# Designing a minibinder against the siderophore-iron reductase FhuF

The binder covers a mostly helical surface of Chromohalobacter FhuF, where tyrosines and aliphatic side chains lie among lysines and arginines, bordered by loops and a short stretch of strand. The starting design is a helical minibinder of 67 residues.

Target sequence: MSVLLDRFYAGPLKGMERKLLTWDQAPATTWAARDVFSEPGMTQILKRYGAEHQHGDSRAVISLWSKYFLALTTYLGAAHNLLAERQLPLELSRLGVVLGEDMLIEALVVEDTGTPLIATQAEARFLPLIRDTWGPAIACMAEHTGIAPRALWGNLGHYYDYLISQLYSLPGAQARADTGGRLMTQRELADGKRNPLFRPIRYHESSEGDIERTRRVCCIRYLLPGLGYCGNCPLACREKAATQSPRRVVNG

Starting binder: MTKEEIVEFNKELVKKNPKLVAEIIEKALKKSKDGKLSMENLFDVLIFDDSGIPLLLLSDYVDEHNK

Backbone model:
């Protein structure tokens, strides 16, 4: 299909293509995504995955759980978008997810290899993913647990920014990385609605001159026993700045 | 940041965090069924740990370990 996509899955994300299955390959532990992102599905996830975290704050449990879904849909869905110019059929009505014993997502299950993208511009090409995959899933998780939707969009934006940053190092992919990077600079999507992936990450200079990468919105995993802040935590950054001379840098 | 600055940031990130990278690799090896390091296990560890290390920068460790 795409030389760039094949190289991406042979190098930086070696083996990740094996986490994309078709329904004829789906193991018995596959759930329809629509069933996962429902009140009964969320209840089951919080019960079983929450047990792994001493039944801590359900907002933090779902935030941590969501990272697997949001990372996989980024590294498979957005990567296909940018590198193969294809929309995988990831809308929740057609998507399956393989769940392990702890309810973590192990793979995505799709009906087919999707369709060629019609839209080429950043603000339009991701509308199906935002409207039909990420938005509905995030809304469901937020309504069920009370977590702020911005925290979950922040989780997605974190992995999306990682994808783009990694594409800059893939030979021949710089134009595709530029296209993907423009999404994070757009305040609005092509339909005029607010872009929930606008500026998810801040790159800034520390007082020691090092460049630091910080999420703009905390993932709140620190509320779970024994986990502490994530590696790009804005709260950790603010605490560090409170003991030193802060330096303000605005990154696009 | 420019494209060049992003690439350099990622290269320096691994150099500046050797203990963290070693911990991530060790956790991924504990998940291994055949003693080999896999990107699939690194992915699972990195998502859970969410330590700020991009998965891209660890593929060379997979090749080196499995020699």
């Amino acid at each position: 299909m795409s030389v760039l996509l094949d190289r991406f899955y042979a190098g930086p994300l070696k083996g990740m293509e094996r986490k994309l299955l078709t329904w004829d390959q789906a193991p018995a532990t596959t759930w329809a995504a629509r069933d996962v992102f429902s009140e009964p599905g969320m209840t089951q996830i919080l019960k079983r995955y929450g047990a792994e975290h001493q039944h801590g704050d359900s907002r933090a449990v779902i935030s941590l759980w969501s990272k697997y879904f949001l990372a996989l849909t980024t590294y498979l869905g957005a990567a296909h978008n940018l590198l193969a110019e294809r929309q995988l059929p990831l809308e929740l009505s057609r998507l399956g997810v393989v769940l392990g014993e702890d309810m973590l997502i192990e793979a995505l299950v799709v009906e087919d290899t999707g369709t060629p993208l019609i839209a080429t511009q950043a603000e339009a090409r991701f509308l199906p993913l935002i409207r039909d995959t990420w938005g509905p899933a995030i809304a469901c998780m937020a309504e069920h647990t009370g977590i702020a939707p911005r925290a979950l969009w922040g989780n997605l934006g974190h992995y999306y920014d990682y994808l783009i940053s990694q594409l800059y190092s893939l030979p021949g992919a710089q134009a595709r990385a530029d296209t993907g990077g423009r999404l994070m600079t757009q305040r609005e999507l092509a339909d005029g609605k607010r872009n929930p992936l606008f500026r998810p990450i801040r790159y800034h200079e520390s007082s020691e001159g090092d460049i630091e990468r910080t999420r703009r919105v905390c993932c709140i995993r620190y509320l779970l026993p024994g986990l502490g802040y994530c590696g790009n935590c804005p709260l950790a950054c603010r605490e560090k700045a409170a003991t030193q001379s802060p330096r303000r840098v605005v990154n696009g | 940041m420019t494209k060049e600055e992003i690439v350099e940031f990622n290269k320096e990130l691994v150099k500046k965090n050797p203990k963290l990278v070693a911990e991530i690799i060790e956790k991924a090896l504990k998940k291994s069924k055949d003693g080999k390091l896999s990107m699939e296990n690194l992915f699972d560890v990195l998502i859970f740990d969410d330590s700020g290390i991009p998965l891209l920068l660890l593929s060379d460790y997979v090749d080196e370990h499995n020699k």

All structures and binding effects here come from computed models of the complex, with nothing measured. Each mutant carries two binder replacements and is compared with the reference, the best design up to that point.

## 1. F9I/D50E

Binder F9 rests on target Y203 and I211 through R213, while loop residue D50 pairs with target K67 and hydrogen-bonds to H158 and G231. The mutant is predicted to destabilize the complex. E50 keeps the salt bridge and adds one to target R215, but I9 reaches only I211. Lost aromatic coverage may outweigh the extra ion pair.

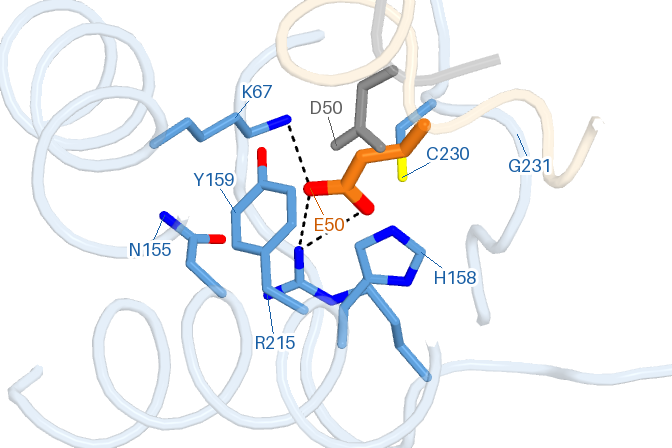
D50E near target K67, H158 and R215, with the old side chain gray, the new one orange and target residues blue. Dashes in these pictures mark polar contacts in a single prediction; the text follows the consensus of the predictions, so the two can differ.

## 2. N10K/F48L

Binder N10 grazes target S165, and F48 lies against target H53, L64 and L227. The result is a large predicted loss. K10 hydrogen-bonds to target S165 and S169, while L48 packs only against L64. Either the lysine or the reduced packing could be responsible.

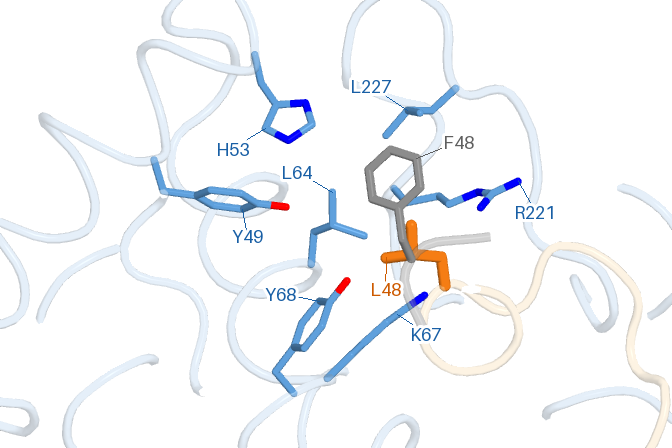
F48L beside target H53, L64 and L227.

## 3. V7T/D44N

Binder V7 contacts target Y168, and D44 forms a salt bridge with target K19. This pair is computed to be unfavorable. T7 only brushes Y168 and N44 has no lasting partner, so weaker packing and the missing charge probably both matter.

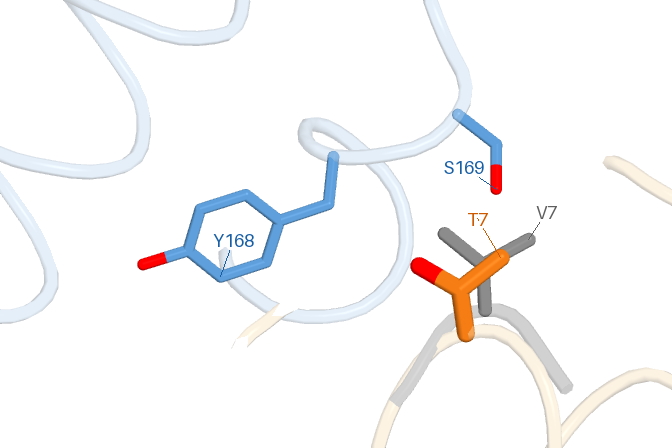
V7T beside target Y168 and S169.

## 4. K16F/S59T

Binder K16 pairs with target D210, while S59 skims target G11. A predicted loss follows. F16 finds no stable contact and T59 only grazes target P12, suggesting that a salt bridge is given up for nothing in return.

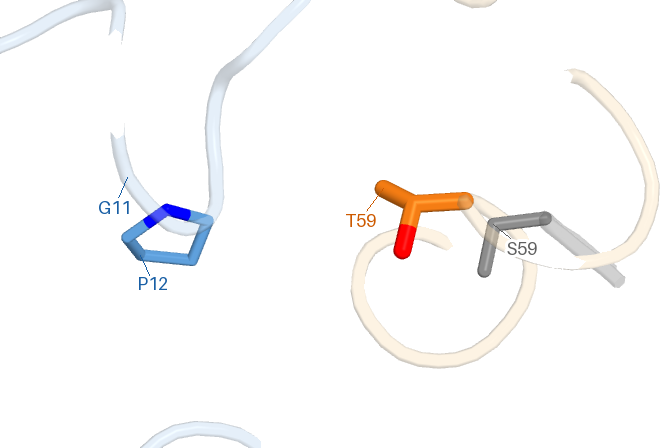
S59T near target G11 and P12.

## 5. G52W/P54N

Both binder loop residues meet target Y162, G52 through its backbone and P54 by packing. The replacements are predicted to destabilize the complex strongly. W52 leans on Y162 and N54 hydrogen-bonds to target Q166, but binder F43 loses target A71. Removing both glycine and proline may reshape the loop and shift the neighboring helix.

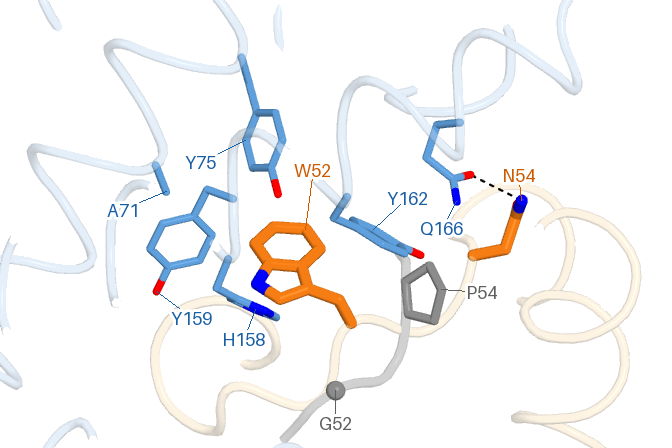
G52W/P54N near target Y162 and Q166, with the old binder laid onto the new pose.

## 6. E40A/L56I

Binder E40 pairs with target R18, and L56 sits against target P12 and Q166. The mutant is predicted to stabilize the complex and becomes the reference. A40 gives up the salt bridge, while I56 keeps its packing and adds a backbone hydrogen bond to Q166. Binder I53 and L55 gain backbone bonds to target Y162, although F48 loses H53 and L227. A better-seated loop may explain the gain, which neither replacement can claim alone.

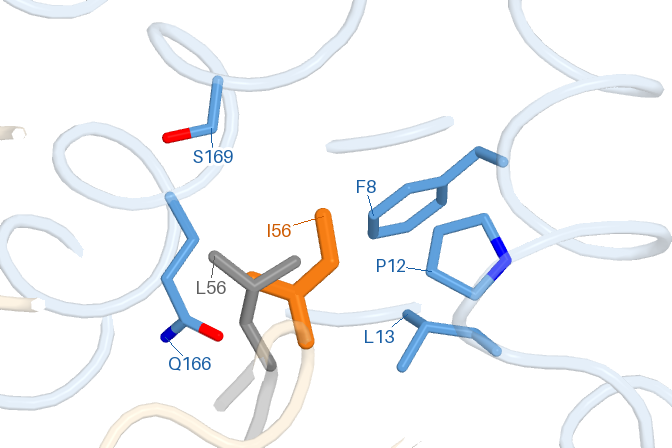
L56I beside target P12, L13 and Q166.

## 7. I47R/D50Q

Binder I47 nestles among target K67, Y68, A71 and Y159, and D50 now pairs with target K67 and R215. The combination is computed to be highly unfavorable. R47 brings a positive charge close to target K19, while Q50 trades salt bridges for hydrogen bonds. Both probably suit this basic surface poorly.

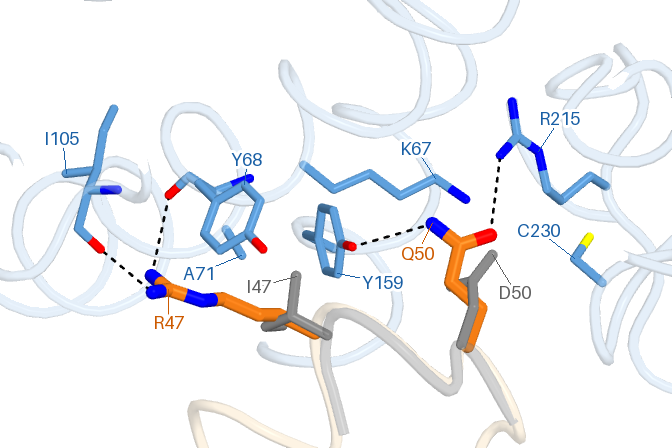
I47R/D50Q among target K67, Y68, Y159 and R215.

## 8. K16Q/A40G

Binder K16 pairs with target D210, and A40 lightly touches target G15, M16, R18 and K19. The outcome is a predicted loss. Q16 has no steady partner and G40 makes little contact. Besides the missing ion pair, glycine may loosen the binder's third helix.

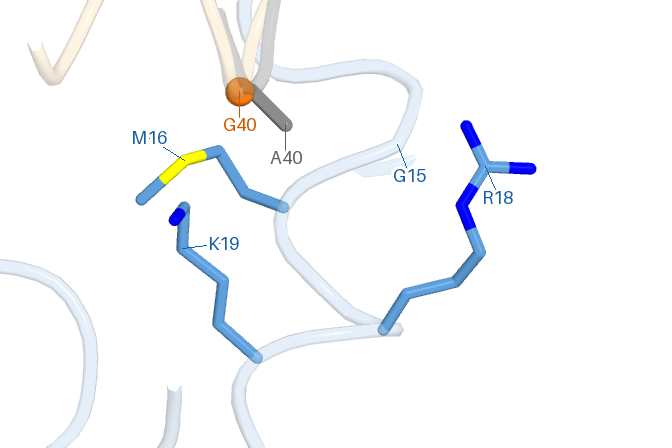
A40G near target M16, R18 and K19.

## 9. D44G/G52E

Binder D44 pairs with target K19, while G52 skims target Y162 and N232. These replacements bring a large predicted loss. E52 reaches target R213 and hydrogen-bonds to N232, but G44 has no salt bridge. As with D44N, removing this charge is a likely cost.

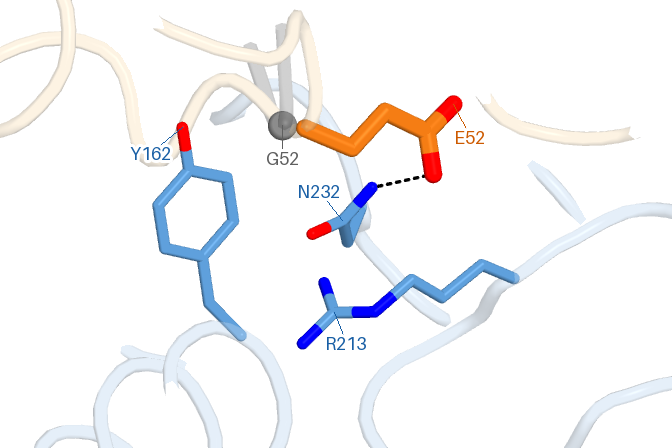
G52E near target Y162, R213 and N232.

## 10. L46I/D50P

Binder L46 grazes target Y162, and D50 engages target K67, H158, R215, C230 and G231. The mutant is computed to be unfavorable. I46 makes no lasting contact, and P50 retains only the backbone bond to G231. The missing carboxylate is the likelier cause.

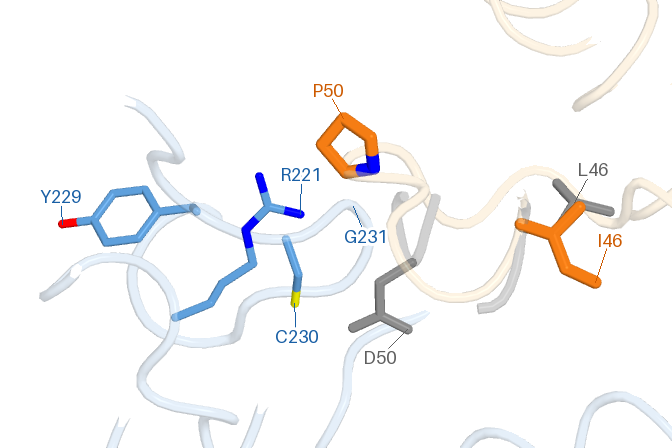
L46I/D50P near target R221, C230 and G231, with the old binder laid onto the new pose.

## 11. I53T/I56K

The backbone of binder I53 bonds to target Y162, and I56 contacts target P12 and Q166. The predicted loss is large, and the model cannot place the binder reliably. With no contacts to interpret, a poor fit for lysine beside P12 is only a guess.

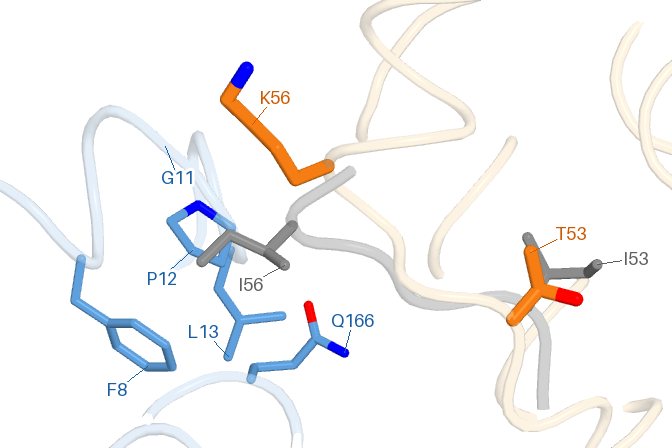
I53T/I56K with target P12, L13 and Q166.

## 12. F48E/D50I

Binder F48 holds target R221 through its backbone, while D50 pairs with target K67 and R215. The pair is predicted to destabilize the complex markedly. E48 hydrogen-bonds to target Y68, but I50 forms no salt bridges. An acid at 48 apparently cannot stand in for one at 50.

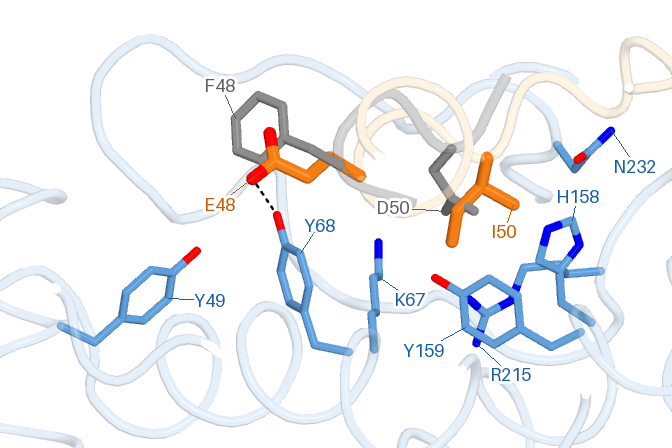
F48E/D50I near target K67, Y68 and R215.

## 13. F43Y/D44E

Binder F43 fits among target M16, K19, A71, L72 and Y75, and D44 pairs with K19. This mutant is computed to be very unfavorable. E44 preserves the salt bridge, whereas Y43 retains only M16. The largely nonpolar pocket probably accommodates a hydroxyl poorly.

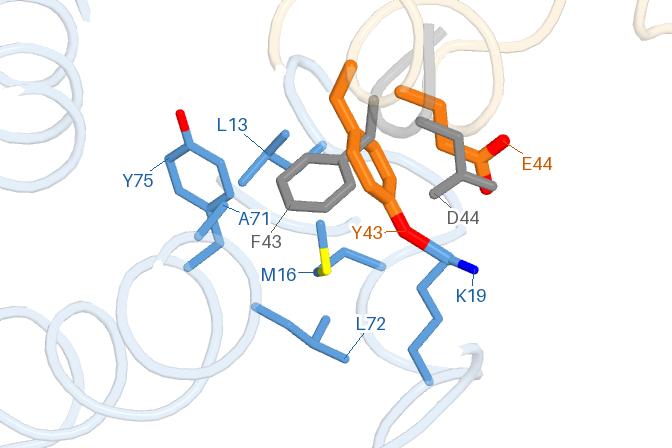
F43Y/D44E beside target M16, K19, A71, L72 and Y75.

## 14. N10S/F43Y

Binder N10 hydrogen-bonds to target S165, and F43 occupies the pocket by target A71 and L72. A large predicted loss results, with no trustworthy binding pose. The shared F43Y again makes tyrosine the suspect, although neither mutant tests it alone.

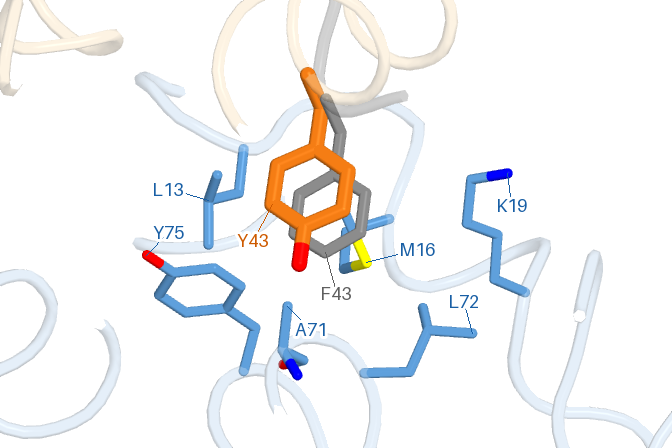
F43Y with target M16, A71, L72 and Y75.

## 15. F48L/G52D

Binder F48 bonds to target R221 through its backbone, and G52 lies loosely by target Y162 and N232. Predicted stability is essentially unchanged. L48 only brushes target Y68, D52 hydrogen-bonds to N232, and binder D50 loses its bond to target G231. The ring at 48 appears dispensable in this setting.

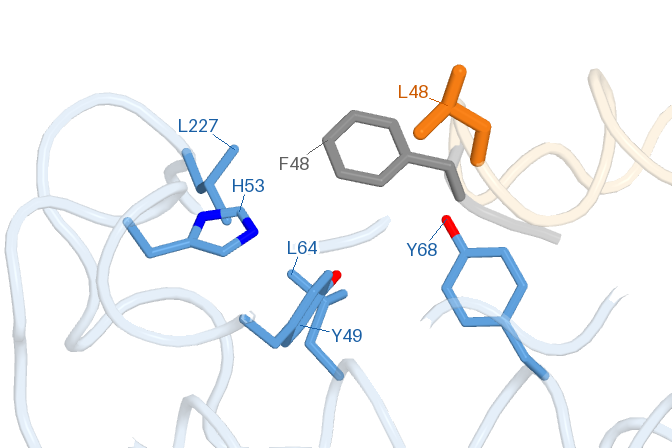
F48L near target L64, Y68 and L227.

## 16. I47F/I53Q

Binder I47 lies between target K67, Y68, A71 and Y159, while the I53 backbone bonds to target Y162. The replacements are predicted to destabilize the complex severely, and the pose is uncertain. Phenylalanine may crowd the site at 47, or a polar residue at 53 may unsettle the loop.

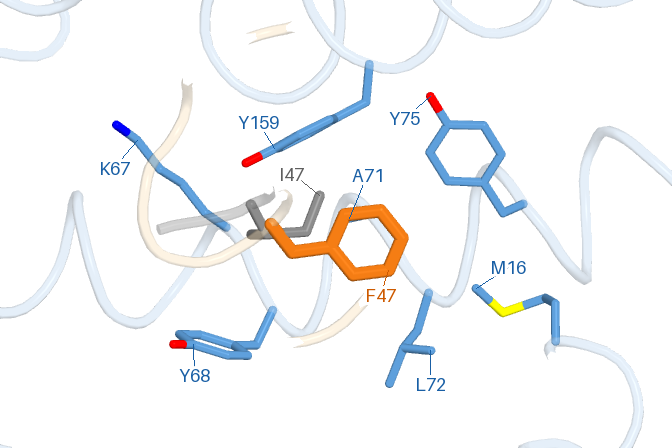
I47F among target K67, Y68, A71 and Y159.

## 17. N10H/I56F

Binder N10 bonds to target S165, and I56 meets target P12 and Q166. The computed effect is about neutral. H10 reaches target Y162 and Y203, and F56 extends onto target L13, Y75, Y162 and L163. The loss of the S165 and Q166 hydrogen bonds and of binder K16's salt bridge may offset the wider packing.

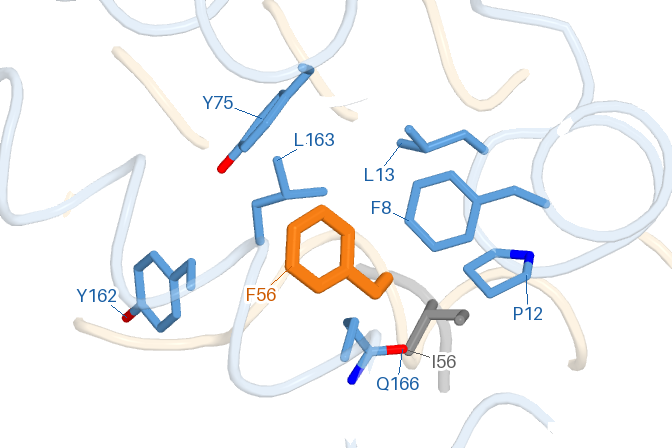
I56F among target P12, L13, Y75, Y162 and L163.

## 18. F48K/G52D

Binder F48 still offers its backbone to target R221, and G52 grazes target Y162 and N232. The mutant is computed to be favorable and becomes the reference. K48 only skims target Y68, the D52 backbone bonds to Y162, and binder D50 gains contact with R221, while binder K16 loses its salt bridge. Comparison with F48L/G52D favors lysine over leucine at 48, though its direct contacts do not explain why.

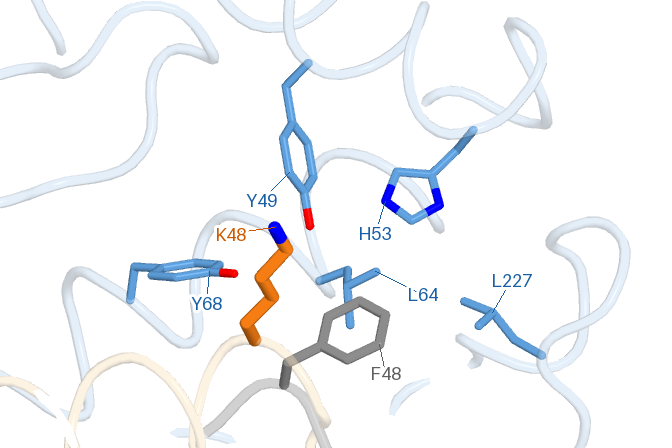
F48K near target L64, Y68 and L227.

## The best design

The best design is E40A/F48K/G52D/L56I, a large predicted gain over the start, with a confidently modelled interface.

Final binder: MTKEEIVEFNKELVKKNPKLVAEIIEKALKKSKDGKLSMANLFDVLIKDDSDIPLILLSDYVDEHNK

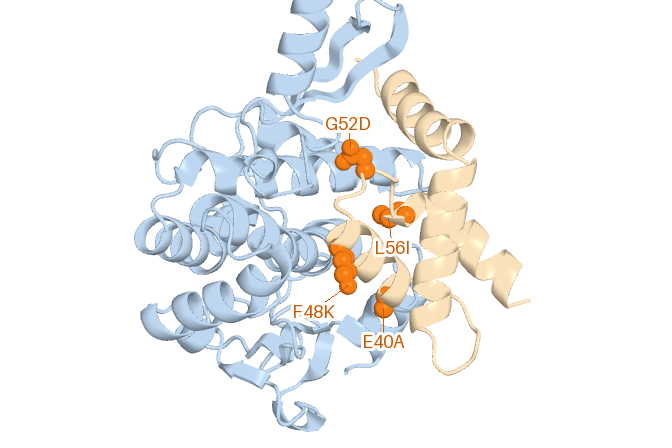
The whole final complex, with the target pale blue, the binder pale orange and side chains that differ from the start as orange spheres.

## What this target wants

The predictions favor two nonpolar anchors on the binder's third helix: phenylalanine at 43 against target M16, A71, L72 and Y75, and isoleucine at 47 by target Y68 and Y159. Beside them, binder D44 pairs with target K19, and D50 with target K67 and a nearby arginine. On the first helix, binder F9 covers the target strands around Y203 and I211, and V7 meets target Y168.

Binder position 56 suits a hydrophobic side chain near target P12 and L13, with the surrounding backbone bonding to target Y162 and Q166. Alanine serves at binder position 40, and lysine at 48 with aspartate at 52.

Since the replacements come in pairs, individual blame is inferred. The predictions argue against tyrosine at binder position 43, arginine or phenylalanine at 47, polar residues at 53, lysine at 56, removal of the charge at 44, and any tested substitute for D50.